A proline in a short helix, flanked on each side by an arginine, is the landmark of this site on a YCII-related domain-containing protein from Saccharomycetales. The structures and outcomes described here are a model's predictions, not measurements, and real binding may differ.

Target: MLLSRALKPLSFYRSIATKMAKIEWAVTIFDKPGADRTAVRPRHVAAIPDAVNAGVFTAAGAIYKDVEKTQFAGSTFHMMAESKEEIAEILKKDIYYEEGIWDIDSIVAYPAGIAVRIAKPMAGVKI

Starting 65-residue minibinder: SEAIWREAERQYARIMYALHERIRALHAEGGEEALAEAQALSDFEMSEGEKVFFKILKKLEEEAQ

The two are predicted to dock like this:
């Protein structure tokens, strides 16, 4: 018989998360073998400006298998997050995860130090 | 509707596949002018490509009325 175990109050778990500052991460996620993002990509891209304007993404783009940039390999981001676990949770909300494009187990995420940043404009981005 | 949306996705994908074929041909041609055009097409897809989709979607919605 499973008994209800005493959990720490929600405030305890929230206080731990509040103590961790969000930092910038360099993030890469690969498409599953055989996945073709092309038809779904407009829905993914349409959501990018809001994520940037909210400060969740500080960079977003695609990575390719080829130098001609005609075969998608995955996505790359800089993301503001407290942890790799938060990064995975954010990415699981993306249409590419919902549509089975991304391999969630392929995430590579490291804290990033930015020495220089050159802006590239995108319609709908206010920052 | 979902059916109209799915058709827009198919038409968009067909256009983008053709765009990719053109980019590959420009790289195979080589030279500064062809490579500059290839880069401009790649930049268009990355930053402006979704506008093509919404134009297709709008047209399909109008045709369904």
């Amino acid at each position: 018989m499973l008994l209800s175990r005493a959990l720490k109050p929600l405030s305890f778990y929230r206080s731990i998360a509040t103590k961790m500052a969000k930092i910038e991460w360099a993030v890469t996620i690969f498409d599953k073998p055989g996945a073709d993002r092309t038809a779904v990509r407009p829905r993914h891209v349409a959501a990018i400006p809001d994520a940037v304007n909210a400060g969740v993404f500080t960079a977003a783009g695609a990575i390719y298998k080829d130098v001609e940039k005609t075969q998608f390999a995955g996505s790359t981001f800089h993301m503001m997050a407290e942890s790799k676990e938060e990064i995975a949770e954010i990415l699981k909300k993306d249409i590419y995860y919902e549509e089975g494009i991304w391999d969630i187990d392929s995430i590579v995420a490291y804290p990033a130090g930015i020495a220089v940043r050159i802006a590239k404009p995108m319609a709908g981005v206010k920052i | 509707s979902e059916a109209i949306w799915r058709e827009a996705e198919r038409q968009y994908a067909r256009i983008m596949y053709a765009l990719h074929e053109r980019i590959r041909a420009l790289h195979a041609e080589g030279g500064e002018e062809a490579l500059a055009e290839a880069q401009a097409l790649s930049d268009f897809e990355m930053s402006e490509g979704e506008k093509v989709f919404f134009k297709i979607l709008k047209k399909l919605e109008e045709e369904a009325q």

The binder's Y12 and F53 lay against that proline, P42. Along the binder's first helix, E9 formed a salt bridge with target R43, Y17 hydrogen-bonded to D36, and H20 and R24 hydrogen-bonded to T70. On its second helix, D43 paired with target K120. Every mutation was made in the binder and compared with the reference, the best design up to that point.

With E50V, computed binding went up. The glutamate, on the second helix, had touched only target V45, whereas valine reached P42 as well. This nonpolar patch probably suited a hydrocarbon better than a carboxylate. Although binder E45 lost a backbone hydrogen bond to target R41, the variant became the reference.

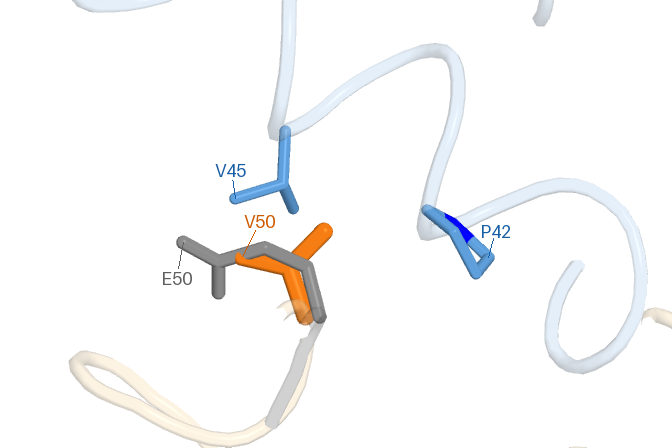
E50V beside P42 and V45, with the old side chain gray, the new one orange and target residues blue. In every panel, a dashed line is a polar contact in that particular model; some don't hold up in repeat predictions, and the text doesn't count them.

W5E, I23Y and E45Q together sent computed binding sharply down. The isoleucine had rested on target E68 and T70, while the tryptophan only grazed R43 and the glutamate R41 and F72. The variant could not be placed reliably on the target, and no single mutation could be blamed.

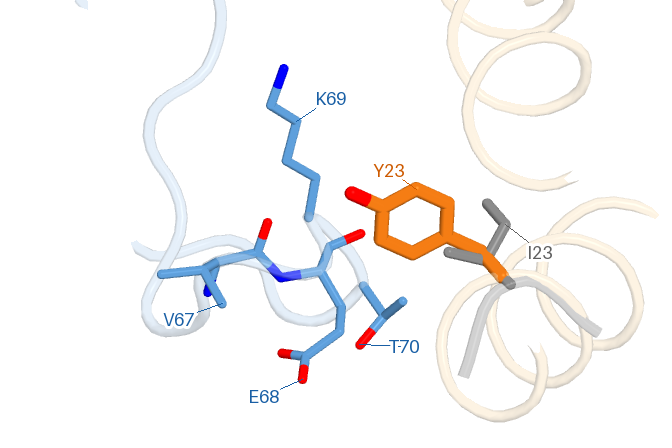
I23Y overlaid on the earlier pose, near target E68, K69 and T70.

Computed binding also went down with I23K and Q39F. Lysine put a charge where isoleucine had packed against the target's E68–T70 loop, and phenylalanine replaced a second-helix glutamine that brushed K69. Any attraction to E68 remained speculative, since the pose was uncertain.

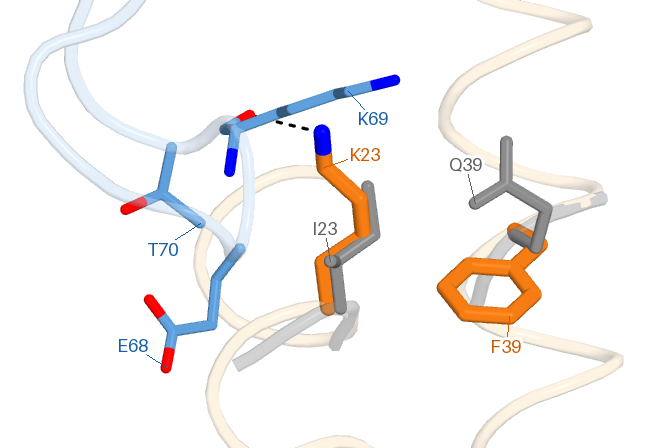
I23K and Q39F with target E68, K69 and T70.

M16F alone brought a steep fall in computed binding and left no dependable pose. The first-helix methionine had only skimmed target T38, so its contacts explained little. A rigid ring may have fitted poorly where a flexible chain had sat.

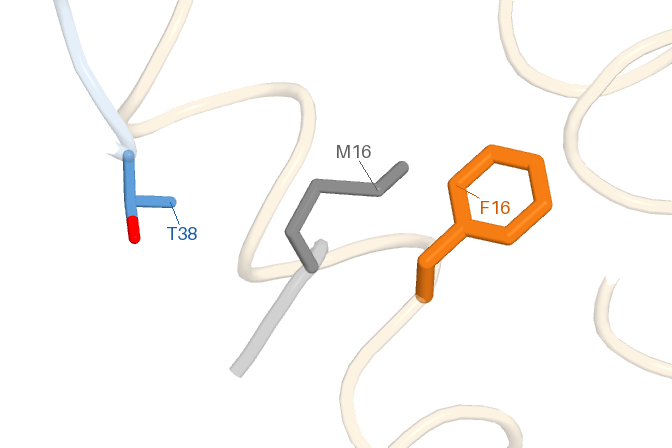
M16F overlaid on the earlier pose, beside target T38.

For Y12R with V50L, computed binding went far down, and the placement was again unreliable. Both original residues had packed on target P42, with the valine also touching V45. Exchanging an aromatic ring for a charge beside two target arginines was a plausible cause, but the longer leucine may have contributed.

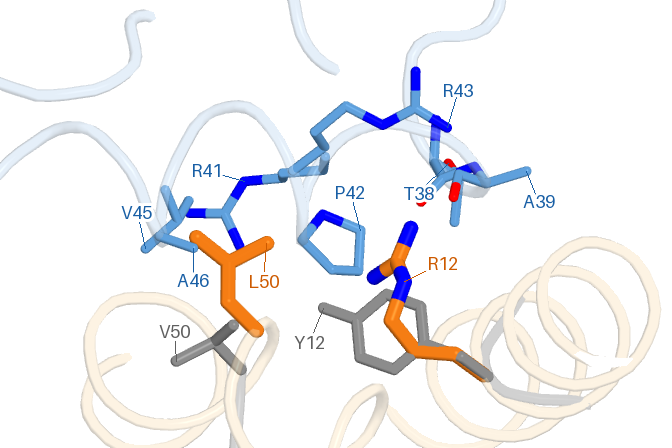
V50L and Y12R overlaid on the earlier pose, around target P42 and V45.

The charge reversal E9K drove computed binding down sharply. Glutamate had packed on target A39 and formed the salt bridge with R43. No pose was trustworthy, but lysine would be expected to turn that attraction into repulsion.

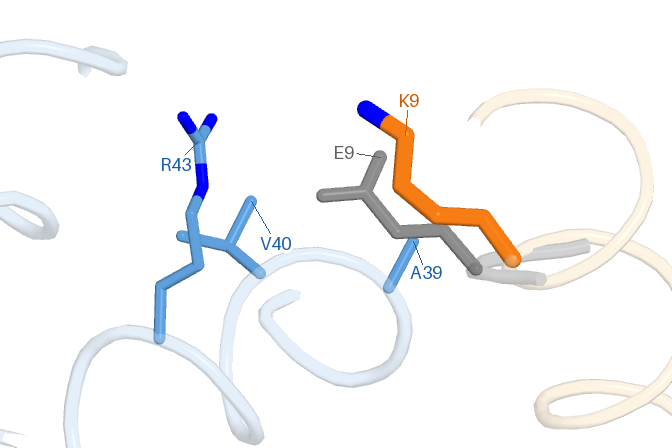
E9K near target A39, V40 and R43.

Combining E9W, Y12F and Y17L lowered computed binding greatly, leaving the pose unresolved. These first-helix mutations removed the carboxylate that paired with target R43, the hydroxyl of a ring lying on P42, and the tyrosine that hydrogen-bonded to D36. Their separate costs were unknown.

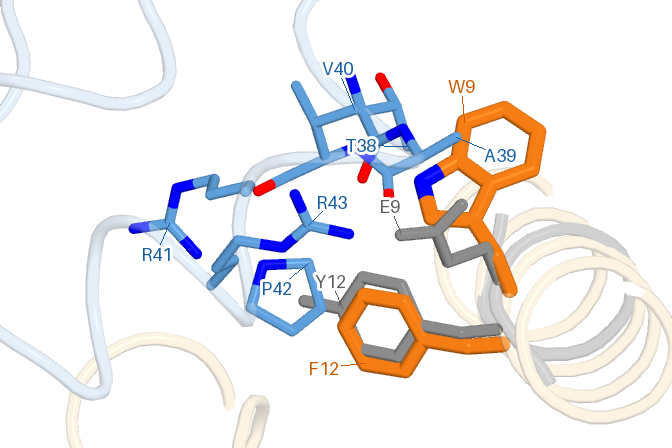
E9W and Y12F overlaid on the earlier pose, along target T38 to R43.

Under E45D, computed binding went down. The glutamate had made only glancing contact with target R41 and F72, and the shorter aspartate formed a salt bridge with R41. However, binder H20 lost its hydrogen bond to the backbone of T70, which suggested that the new ion pair came at a price elsewhere.

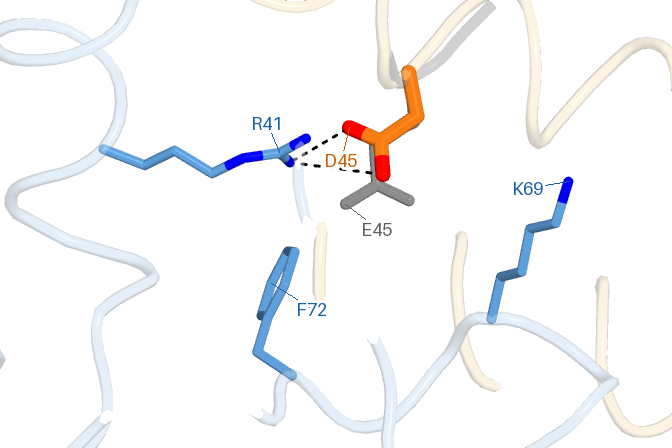
E45D with target R41, K69 and F72.

H20F and V50Y, made together, raised computed binding. Phenylalanine gave up the histidine's hydrogen bond to target T70 but packed on both T70 and F72. Tyrosine extended the valine's coverage of P42 and V45 to A46. Binder E45 also gained a salt bridge with R41, and M46 reached target A62, while binder A13 slipped off A39. Broader nonpolar packing probably helped, though neither ring could be credited alone. Both were carried into the new reference.

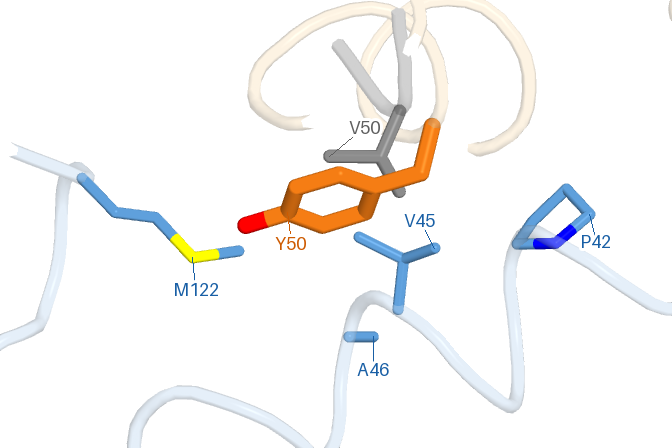
V50Y among target P42, V45, A46 and M122.

Computed binding dropped far below this reference with R6Y, Y12V and Y50E, and no reliable pose emerged. Replacing the arginine removed a positive charge close to target R43, but the other mutations took two aromatic rings off P42. Stripping that packing likely outweighed any electrostatic relief.

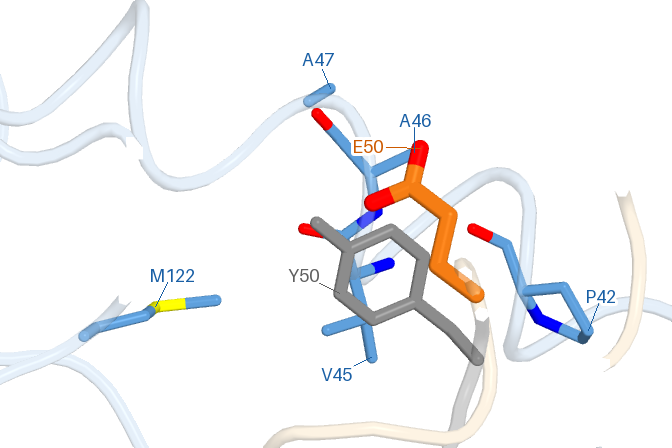
Y50E overlaid on the earlier pose, facing target P42, V45 and A46.

The pair F20W and Y50E also took computed binding steeply down. Tryptophan enlarged the ring lying on target T70 and F72, and glutamate returned a charge to the P42, V45 and A46 patch. The new contacts were uncertain, but the result agreed with the earlier preference for valine over glutamate at position 50.

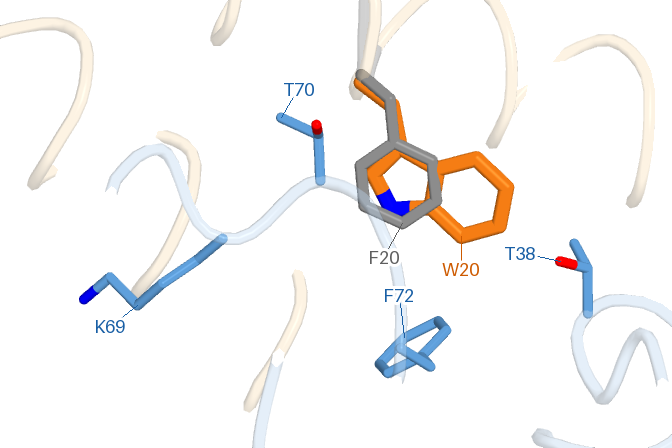
F20W overlaid on the earlier pose, near target T38, T70 and F72.

When M46Y was joined with F54L, computed binding fell heavily. On the second helix, methionine had packed against target A62 and Y64, and phenylalanine against A46. One side chain grew and the other shrank, and without a secure pose their effects could not be separated.

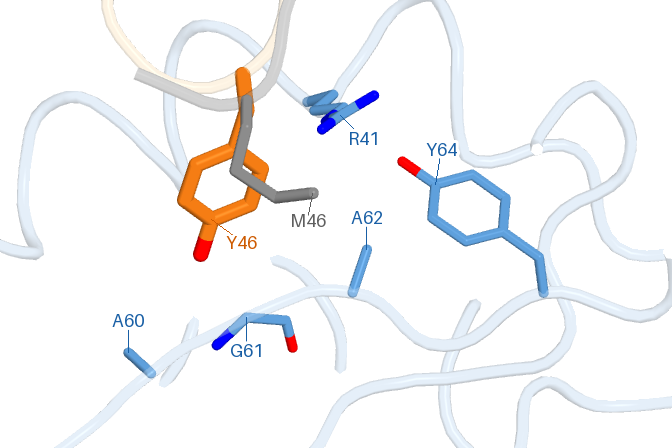
M46Y beside target R41, A62 and Y64.

M46Q by itself sent computed binding far down, with no convincing placement. Glutamine is similar to methionine in length but ends in a polar amide. In this setting, it apparently could not replace the packing on target A62 and Y64.

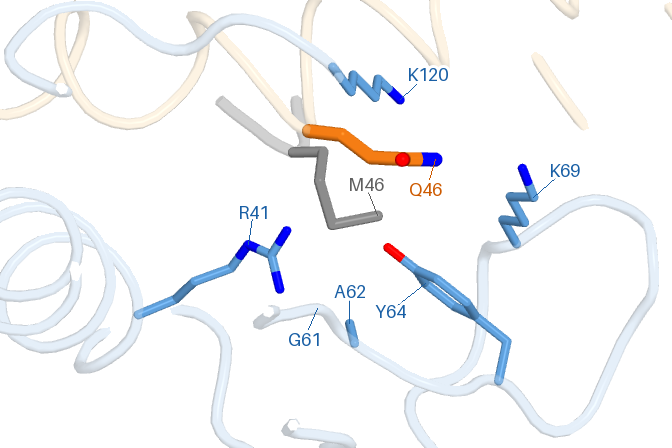
M46Q near target A62, Y64 and K120.

The conservative mutation I23L moved computed binding down. Leucine packed on target T70 just as isoleucine had, so the contacts did not explain the loss. The different branching may have altered the fit.

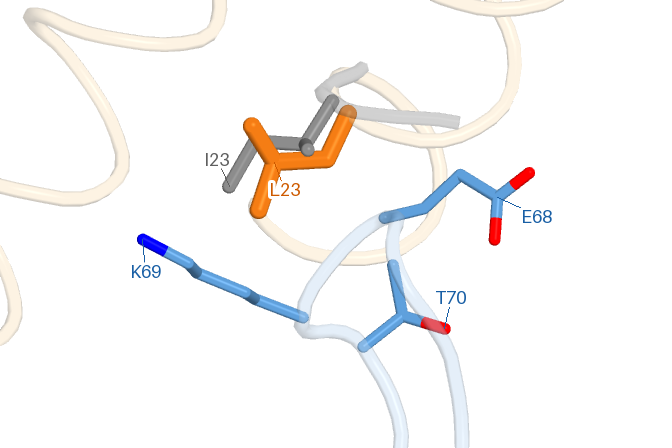
I23L against target E68, K69 and T70.

M46Q combined with S47N and E61K made computed binding go up. Glutamine surrendered the methionine's packing and only brushed the target. Asparagine, replacing a serine that grazed M122, hydrogen-bonded to K120, while position 61 made no lasting contact before or after. Binder A13 returned to A39 and E45 hydrogen-bonded to Y64, although the D43–K120 salt bridge and the contact of Y50 with A46 were lost. Since M46Q alone had been harmful, one or both companions evidently changed or offset its effect. All three entered the reference.

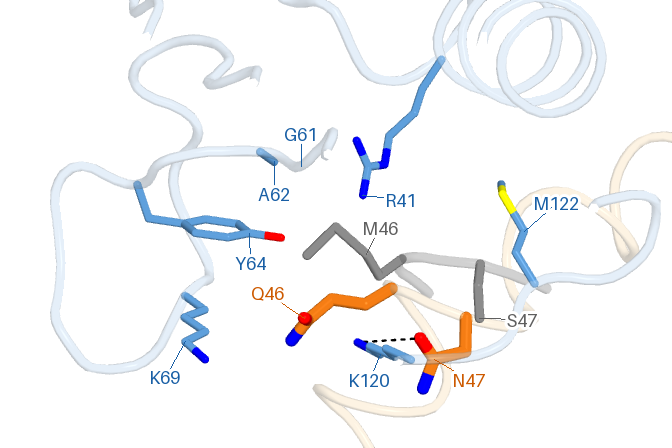
M46Q and S47N near target Y64, K120 and M122.

With W5R, computed binding rose. Arginine packed on target R43 as tryptophan had, despite bringing like charges together. On the other helix, binder D43 regained its salt bridge with K120, Q46 hydrogen-bonded to that lysine, and N47 traded its own bond to K120 for packing on M122. The gain may have come from this resettling, since the local contacts did not account for it. The mutation was kept.

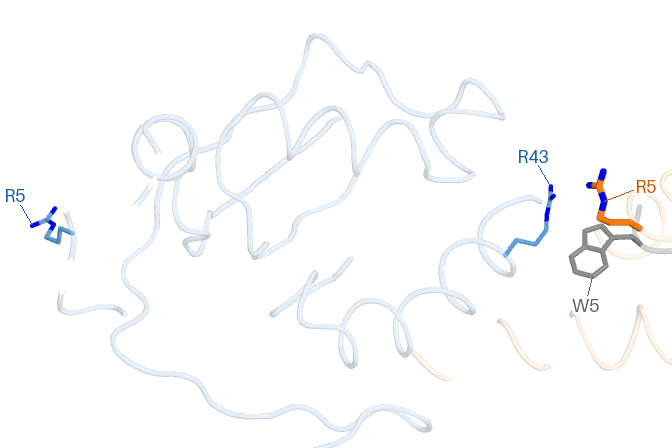
W5R with the target's own R5 and R43.

E9Y pulled computed binding sharply down. Tyrosine kept the packing on target A39 but lost the salt bridge to R43, and binder R5 lost its contact with R43 too. Together with E9K, this suggested that position 9 needed its negative charge, which may also have helped the two arginines sit together.

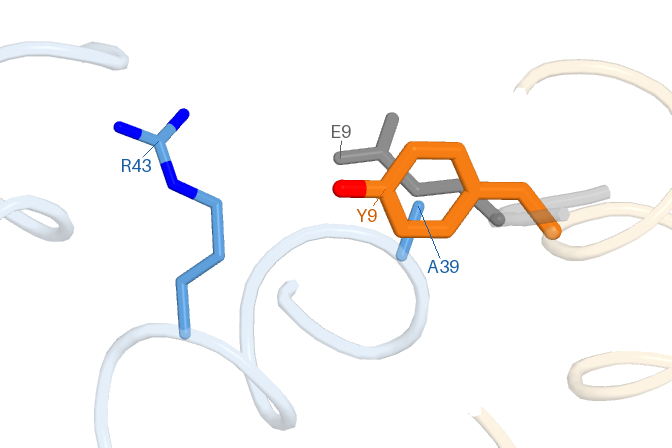
E9Y beside target A39 and R43.

R5A, F20W and Y50K produced a large fall in computed binding and no dependable pose. Alanine removed the long side chain lying on target R43, tryptophan added bulk at T70 and F72, and lysine put a charge on the nonpolar patch around P42. Any of these could have contributed.

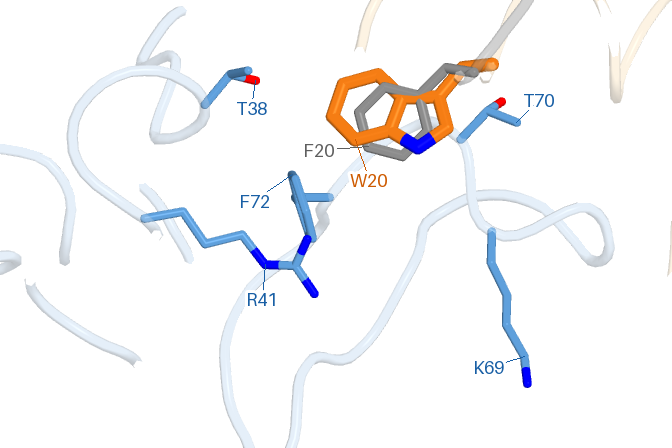
F20W among target T38, R41, T70 and F72.

The best design overall was therefore the W5R variant, which also carried H20F, M46Q, S47N, E50Y and E61K relative to the start. Its computed binding was far above that of the starting design, and its interface was predicted with confidence.

Final sequence: SEAIRREAERQYARIMYALFERIRALHAEGGEEALAEAQALSDFEQNEGYKVFFKILKKLKEEAQ

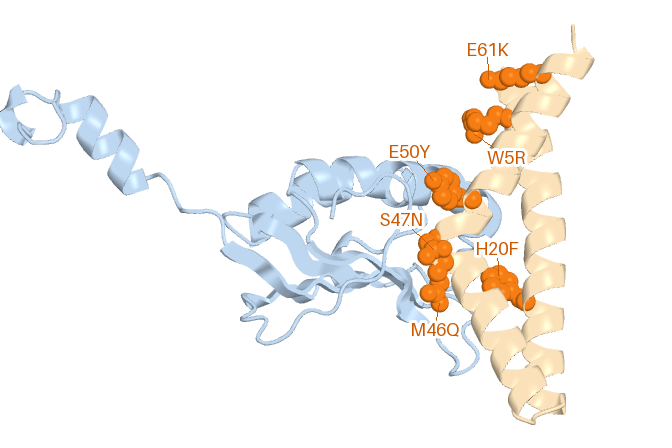
The final complex, with the target pale blue, the binder pale orange and side chains that differ from the start as orange spheres.

The predictions favored a binder that covered the target's P42, V45 and A46 with nonpolar surface, supplied by aromatic rings at binder positions 12, 50, 53 and 54. Around that patch they favored acidic partners for the target's basic residues: most clearly E9 for R43, with E45 for R41 and D43 for K120. The best design also used Y17 to hydrogen-bond to target D36, and F20, I23 and R24 to hold T70. Arginine was preferred to tryptophan at binder position 5, and glutamine at 46 was favored only in the company of N47 and K61.

The models argued against removing the acid at position 9, placing a charge at 50, or substituting phenylalanine at 16, leucine at 23 or aspartate at 45. Replacing Y12 or putting tryptophan at 20 also accompanied large predicted losses, though only in combination with other mutations.